The surface that this binder covers is built from two helical stretches and the loop between them. The helices mix hydrophobic side chains with charged and polar ones, while the loop offers prolines, glutamates and accessible backbone. It belongs to a bacterial protein, the Mu-like prophage FluMu N-terminal domain-containing protein, and the binder is a 120-residue nanobody.

Target sequence: MAKELVKLKALGRIDYNGGVYIPGTEEDTFDCDPVEASRLKELGVAVDAVAAQVAPPPPPGPTAAALEAQKQKDLELQAQNDLLAKIAEAATREEIHDLLPESEPVDADFSARLTAAFQTRLAELEA

Starting nanobody: QVQLVESGGGLVQPGGSLRLSCAASGFTFSRYAMSWVRQAPGEGFEWVSSITWLGLTLDGDSAKGRFTTSRDDAKNTLYLQMSNLQPEDTGVYYCATLRSRRRLGGSGSWGQGTQVTVSS

Backbone model:
Amino acid sequence: MAKELVKLKALGRIDYNGGVYIPGTEEDTFDCDPVEASRLKELGVAVDAVAAQVAPPPPPGPTAAALEAQKQKDLELQAQNDLLAKIAEAATREEIHDLLPESEPVDADFSARLTAAFQTRLAELEA
Amino acid sequence: QVQLVESGGGLVQPGGSLRLSCAASGFTFSRYAMSWVRQAPGEGFEWVSSITWLGLTLDGDSAKGRFTTSRDDAKNTLYLQMSNLQPEDTGVYYCATLRSRRRLGGSGSWGQGTQVTVSS
């Protein structure tokens, strides 16, 4: 028969029975004998893990849609920086032309950065 | 619908000058890079020049020093001022919503063209 144990959630770092339990990690819950569990709760460093399960749910984390939106923004920024780098390294005026977008970027900051990169590299090639 | 209408072509003697115009409609002209492209009889298309939405120009080697590209966003009009014209400049001149010479057969919109003939 397994011993009767109490499941606790650490509110601070707890070293117990060879384990280390740290709040906010994957290892912040542990099984503890009833006497020591009472002591840790009286000290205010742990709570019953069952009571934490009955507490109101935490606010929802980022949705899958929000995470996908952030990923798309990161990919767009990376593509912008890659284009600016390609312009900075272009060997000919024709190469720069091949990199030009067909229309003004909607993002004003990117439009300004693109224009500056174009002007700078073109001046370098003609010096 | 996008419309580009070129005008100002004609017959001119070697050394002469012409100013081409391209009237644009059906899109927000001021946001787009525009190009002049030409085609000599029996030949492929040659990129002549481009101008960005910020007014920055880049000329092809055949146009450098002789042609000036400009735009008037208030009139939705693209211009090509050509000087010191030679028989080799003979061809049909098009304006297009192209940003590079690689895209001459691509997805850009083109006008019907205006004929320039340089001959004695």
């Amino acid at each position: 028969m397994a011993k009767e144990l109490v499941k606790l959630k650490a509110l601070g770092r707890i070293d117990y029975n060879g384990g280390v339990y740290i709040p906010g990690t994957e290892e912040d819950t542990f099984d503890c004998d009833p006497v020591e569990a009472s002591r840790l709760k009286e000290l205010g460093v742990a709570v019953d893990a069952v009571a934490a399960q009955v507490a109101p749910p935490p606010p929802p984390g980022p949705t899958a849609a929000a995470l996908e939106a952030q990923k798309q923004k990161d990919l767009e920024l990376q593509a912008q920086n890659d284009l600016l780098a390609k312009i900075a390294e272009a060997a000919t005026r024709e190469e720069i032309h091949d990199l030009l977008p067909e229309s003004e970027p909607v993002d004003a900051d990117f439009s300004a950065r693109l224009t500056a990169a174009f002007q700078t590299r073109l001046a370098e090639l003609e010096a | 619908q996008v419309q580009l209408v070129e005008s100002g072509g004609g017959l001119v003697q070697p050394g002469g000058s012409l100013r081409l115009s391209c009237a644009a409609s059906g899109f927000t002209f001021s946001r787009y890079a525009m190009s002049w492209v030409r085609q000599a009889p029996g030949e492929g298309f040659e990129w002549v020049s481009s101008i960005t939405w910020l007014g920055l120009t880049l000329d092809g080697d055949s146009a450098k020093g002789r042609f000036t590209t400009s735009r008037d966003d208030a009139k939705n009009t693209l211009y090509l001022q050509m000087s010191n014209l030679q028989p080799e400049d003979t061809g049909v001149y098009y304006c297009a919503t192209l940003r590079s010479r690689r895209r001459l057969g691509g997805s850009g919109s083109w006008g019907q063209g205006t004929q320039v003939t340089v001959s004695s």

Structures and outcomes alike are computed, with no assay behind them. Numbering is sequential along each chain and follows no antibody scheme.

At the outset, binder R31 and A33 in CDR1 pair their backbones with target E104 and E102. In CDR2, W53 rests on the target loop and nearby L114, and L58 lies against the target helices. CDR3 approaches target D98, L100 and E102.

In the first round, the S50→Q variant shows essentially unchanged predicted binding. This CDR2 serine only grazes target H97, whereas glutamine lies against the histidine and hydrogen bonds to it. Binder W47 loses its own contact with that histidine amid other small rearrangements, so gains and losses may cancel. The starting design remains the parent sequence.

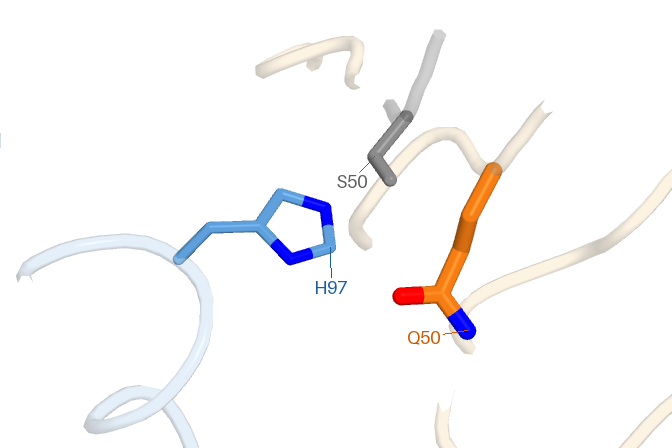
S50→Q beside target H97, with the old side chain in gray, the new one in orange and the target residue in blue. In every panel, a dashed line is a polar contact in that particular model; some don't hold up in repeat predictions, and the text doesn't count them.

Were the binder to take on R101→K in CDR3, the predicted result would be an improvement in binding. The arginine brushes target E94 and D98, and the lysine keeps the positive charge but finds no lasting partner. The contacts do not explain the gain. K101 enters the parent sequence.

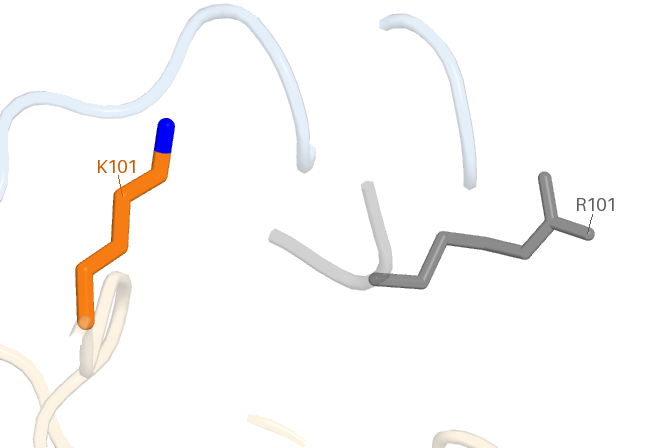
R101→K, with the old binder laid onto the new pose and no target residue close enough to draw.

The expected effect of L98→S on affinity is negligible. The CDR3 leucine lies against target H97, L100 and E102, while serine scarcely reaches E102. The pose shifts, bringing binder T52 onto target H97 and giving binder W53 a hydrogen bond to the backbone of target P101, which may offset the losses. The parent sequence keeps L98.

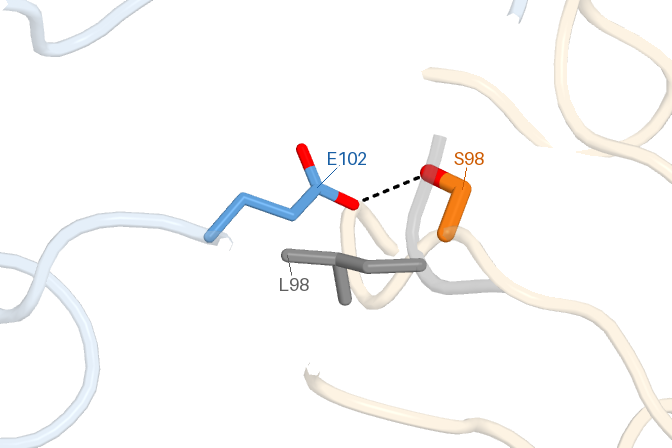
L98→S near target E102, with the old binder superimposed on the new pose.

If L58→I is made in CDR2, binding to the target is predicted to be far better. In the parent sequence, leucine contacts target I96, H97 and L122. Isoleucine retains I96 and L122 and exchanges H97 for R93 and L100. The two side chains are equal in size, so the benefit probably comes from shape, with branching nearer the backbone suiting this hydrophobic patch. Binder W47 also gains contact with target R93, and binder R99 trades backbone hydrogen bonds for a salt bridge to target E102. The change is carried forward.

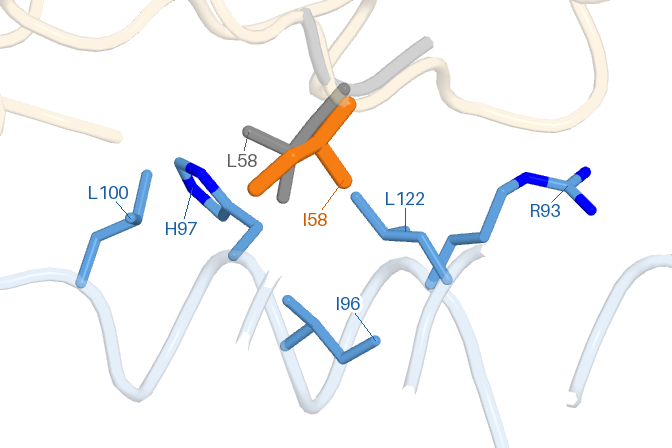
L58→I among target R93, I96, H97, L100 and L122.

Variant S50→R is modelled as strongly affinity-lowering. In the current parent sequence, serine hydrogen bonds to target H97. Arginine hardly meets that residue, and the pose moves, breaking the salt bridge from binder R31 to target E104 and parting binder W47 from target R93. A long, charged side chain appears hard to accommodate here, and S50 stays.

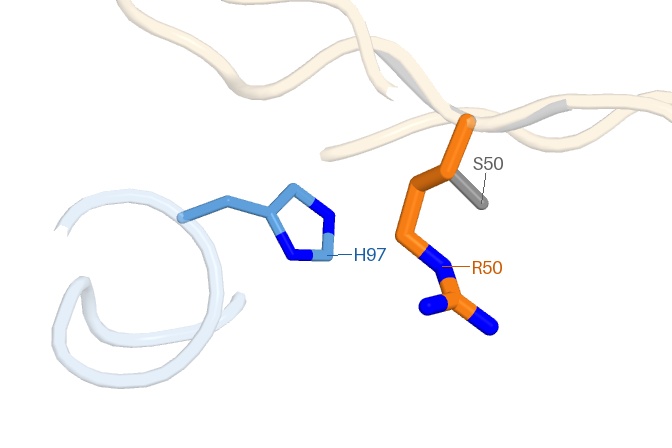
S50→R near target H97, with the old binder laid onto the new pose.

The S35→F variant shows much poorer predicted binding. Serine, at the end of CDR1, makes glancing contact with target H97, and phenylalanine does no more with target E102. Binder R31 loses its salt bridge to target E104, and binder L98 leaves target L100. The large ring plausibly disturbs its neighbours while adding little of its own. The change is dropped.

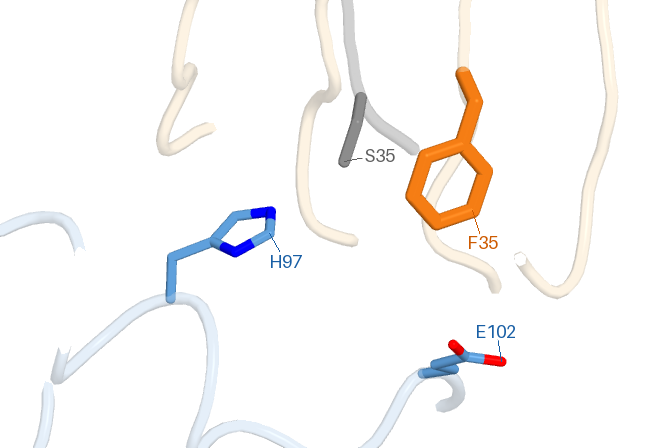
S35→F with target H97 and E102.

Were the binder to take on L54→A in CDR2, the computed result would be better binding. Leucine rests against target T115, which alanine only just reaches. Lost contact does not by itself explain a gain, although a large hydrophobic group may be a poor match for this small polar neighbour. A54 joins I58 and K101 in the parent sequence.

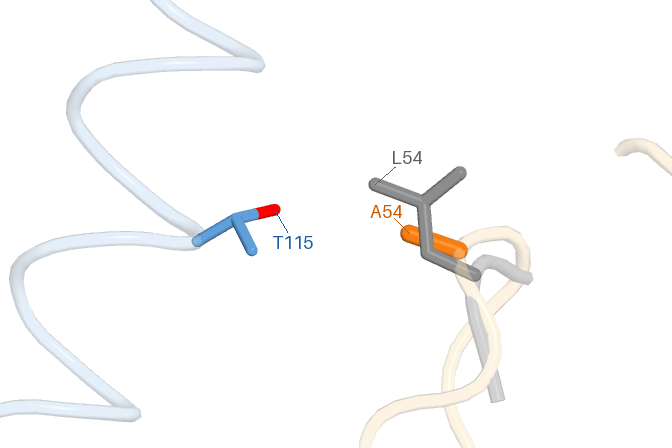
L54→A beside target T115.

The predicted effect of S50→Y on affinity is severely detrimental. Tyrosine presses against target H97 and L100, but the serine's hydrogen bond to H97 disappears, as does the contact of binder L98 with target L100. The added surface apparently cannot repay the lost polar interaction, and serine is retained.

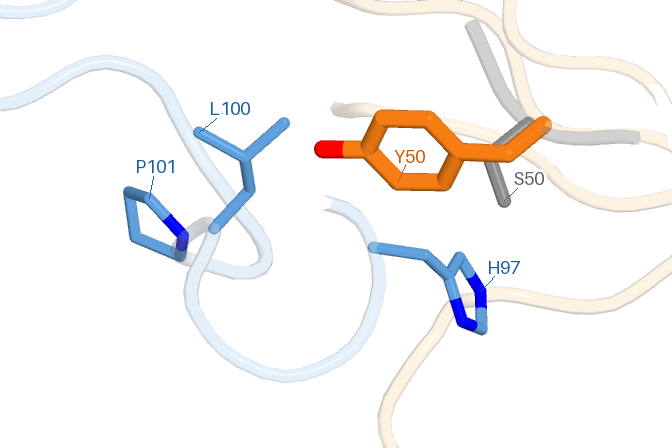
S50→Y with target H97, L100 and P101.

If W53→H is made, binding is expected to be poorer. The CDR2 tryptophan spreads across target P101, S103, E104, P105 and L114. Histidine keeps only E104 of these and adds a hydrogen bond to target S111. That bond seems a weak substitute for a broad aromatic face laid over prolines and leucine. The parent sequence keeps W53.

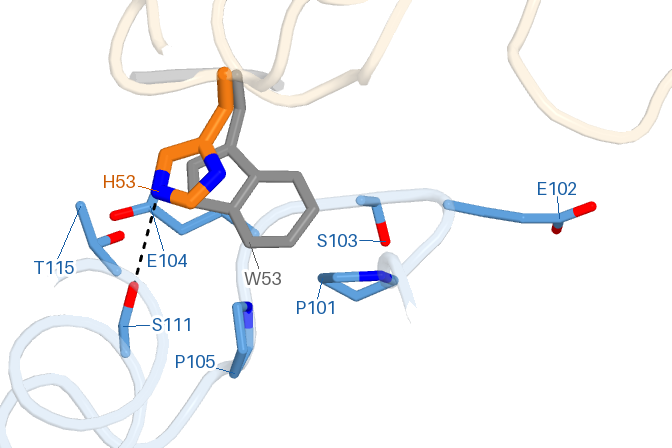
W53→H beside the target loop from P101 to P105, with target S111 and T115.

Variant W53→R is predicted to lower affinity sharply. No reliable pose emerges, so there are no new contacts to compare with the tryptophan's hold on the loop. Together with the histidine result, this suggests that the position needs a large, flat, mostly nonpolar side chain. The change is set aside.

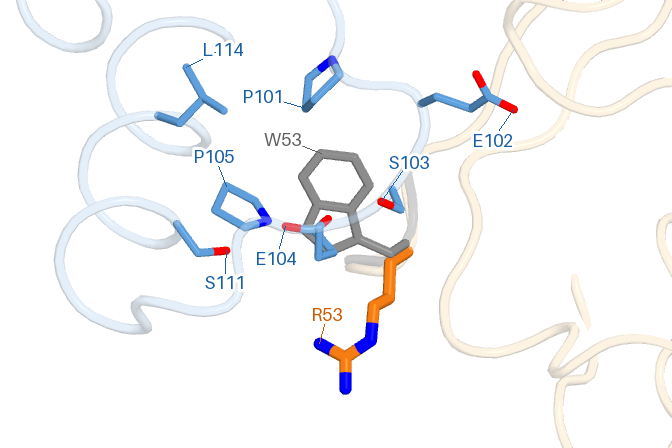
W53→R with target residues P101 to P105, S111 and L114.

The R99→H variant shows about the same computed binding as the parent sequence. At this CDR3 position, arginine and histidine both lean on target E102, so a full positive charge seems unnecessary despite the acidic neighbour. R99 remains.

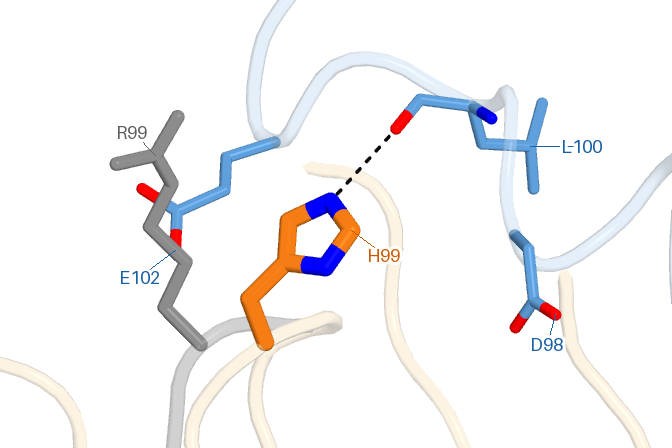
R99→H with target D98, L100 and E102.

Were the binder to take on Y32→R in CDR1, no real change in binding would be expected. Tyrosine lies along target E102 and S103. Arginine forms a salt bridge with E102 and hydrogen bonds to its backbone and to S103. These interactions may only repay the cost of ordering a flexible side chain and removing its water. The parent sequence keeps Y32.

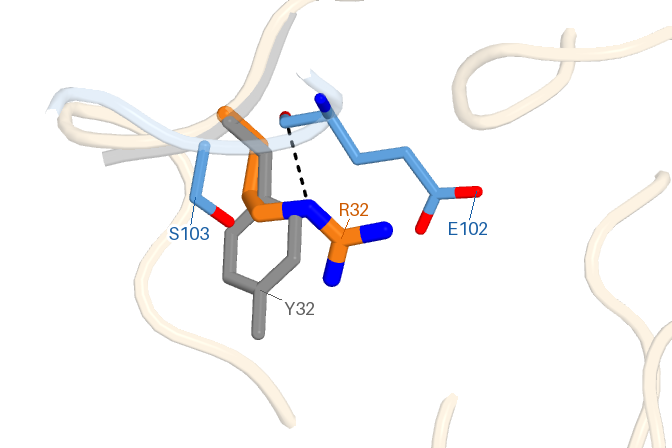
Y32→R beside target E102 and S103.

For R99→N, no effect on affinity is expected. Asparagine preserves the arginine's contact with target E102 and adds a hydrogen bond to it. Such a bond often just replaces one to water, which may be why it brings no advantage. The change is not adopted.

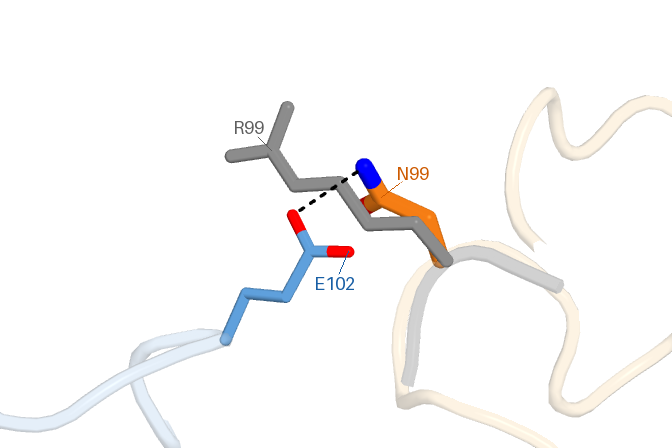
R99→N beside target E102.

If R99→G is made, binding is predicted to be comparable. Glycine has no side chain and gives up most of the contact with target E102. Since histidine and asparagine are also tolerated, the side chain here probably contributes little. The parent sequence is unchanged.

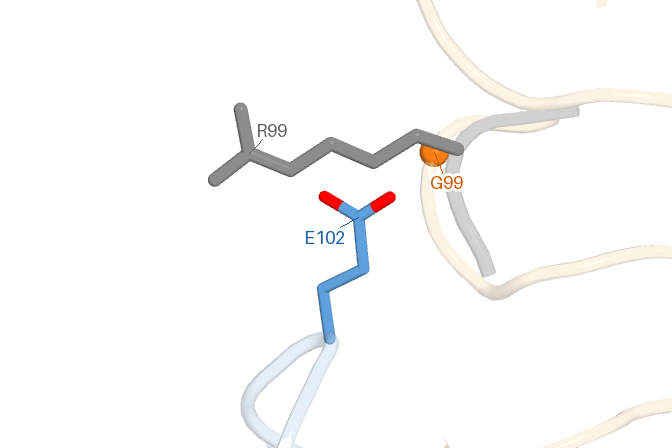
R99→G near target E102.

Variant Y32→S is modelled as affinity-preserving. Serine merely skims target E102 and S103 where tyrosine lies against them, while binder R31 and K101 pick up contacts with target E104 and H97, respectively. With both serine and arginine accepted, this part of CDR1 may rely mainly on its backbone. Y32 stays.

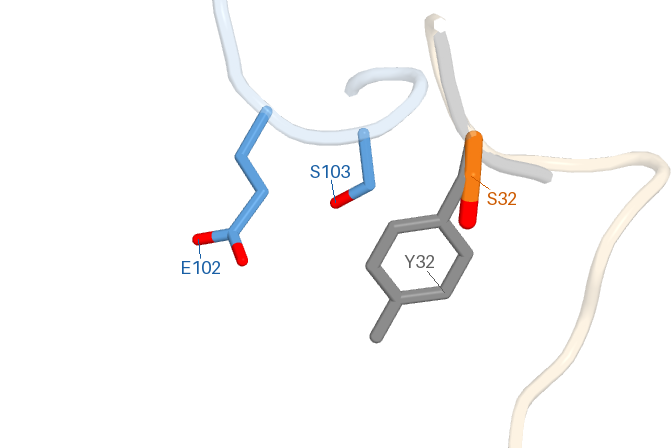
Y32→S with target E102 and S103.

The S50→L variant shows far poorer predicted binding. Leucine contacts target H97 and L100 but cannot supply the serine's hydrogen bond to H97, and binder I58 loses touch with target L100. As with tyrosine, the new contact seems to come at the expense of a polar bond and a neighbour's fit. The change is discarded.

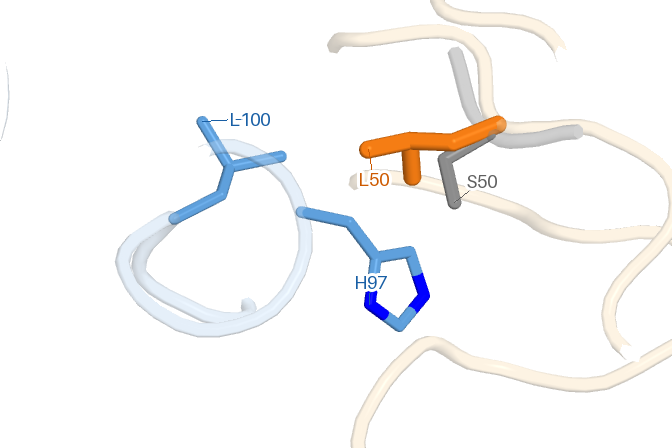
S50→L beside target H97 and L100.

The best design carries L54→A, L58→I and R101→K. It is predicted to bind far better than the starting nanobody, and its interface is modelled with confidence.

Final sequence: QVQLVESGGGLVQPGGSLRLSCAASGFTFSRYAMSWVRQAPGEGFEWVSSITWAGLTIDGDSAKGRFTTSRDDAKNTLYLQMSNLQPEDTGVYYCATLRSKRRLGGSGSWGQGTQVTVSS

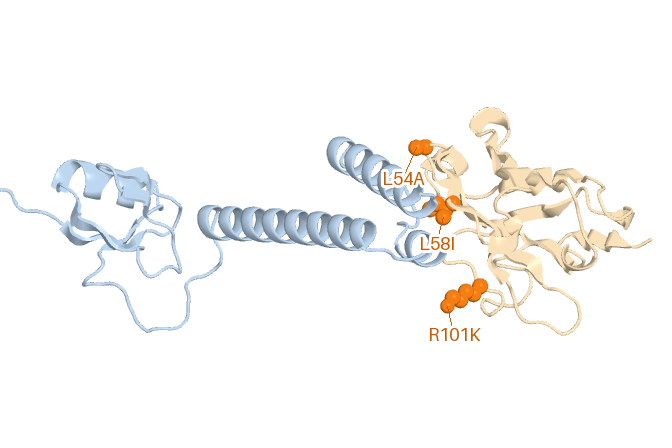
The whole final complex, with the target in pale blue, the binder in pale orange and the side chains that differ from the start as orange spheres.

The predictions favor a binder with two hydrophobic anchors: tryptophan at 53, over the target's proline-bearing loop and L114, and isoleucine at 58, against target I96, L100 and L122. Around them, the backbones of binder R31 and A33 pair with target E104 and E102, binder W47 and L56 rest on the helices, and binder D61 and K64 form salt bridges with target R93 and E126. Alanine is preferred to leucine at binder position 54, and lysine to arginine at 101, though neither makes much contact. Binder positions 32, 98 and 99 accept the replacements tried, and extra polar bonds there bring no predicted gain.

At binder position 50, the predictions favor an uncharged polar side chain able to hydrogen bond with target H97. Serine serves, and glutamine is tolerated in the starting design, the only setting in which it is tried. They argue against arginine, tyrosine or leucine at that position, against a bulky ring at 35, and against exchanging the broad aromatic face at 53 for a smaller or charged side chain.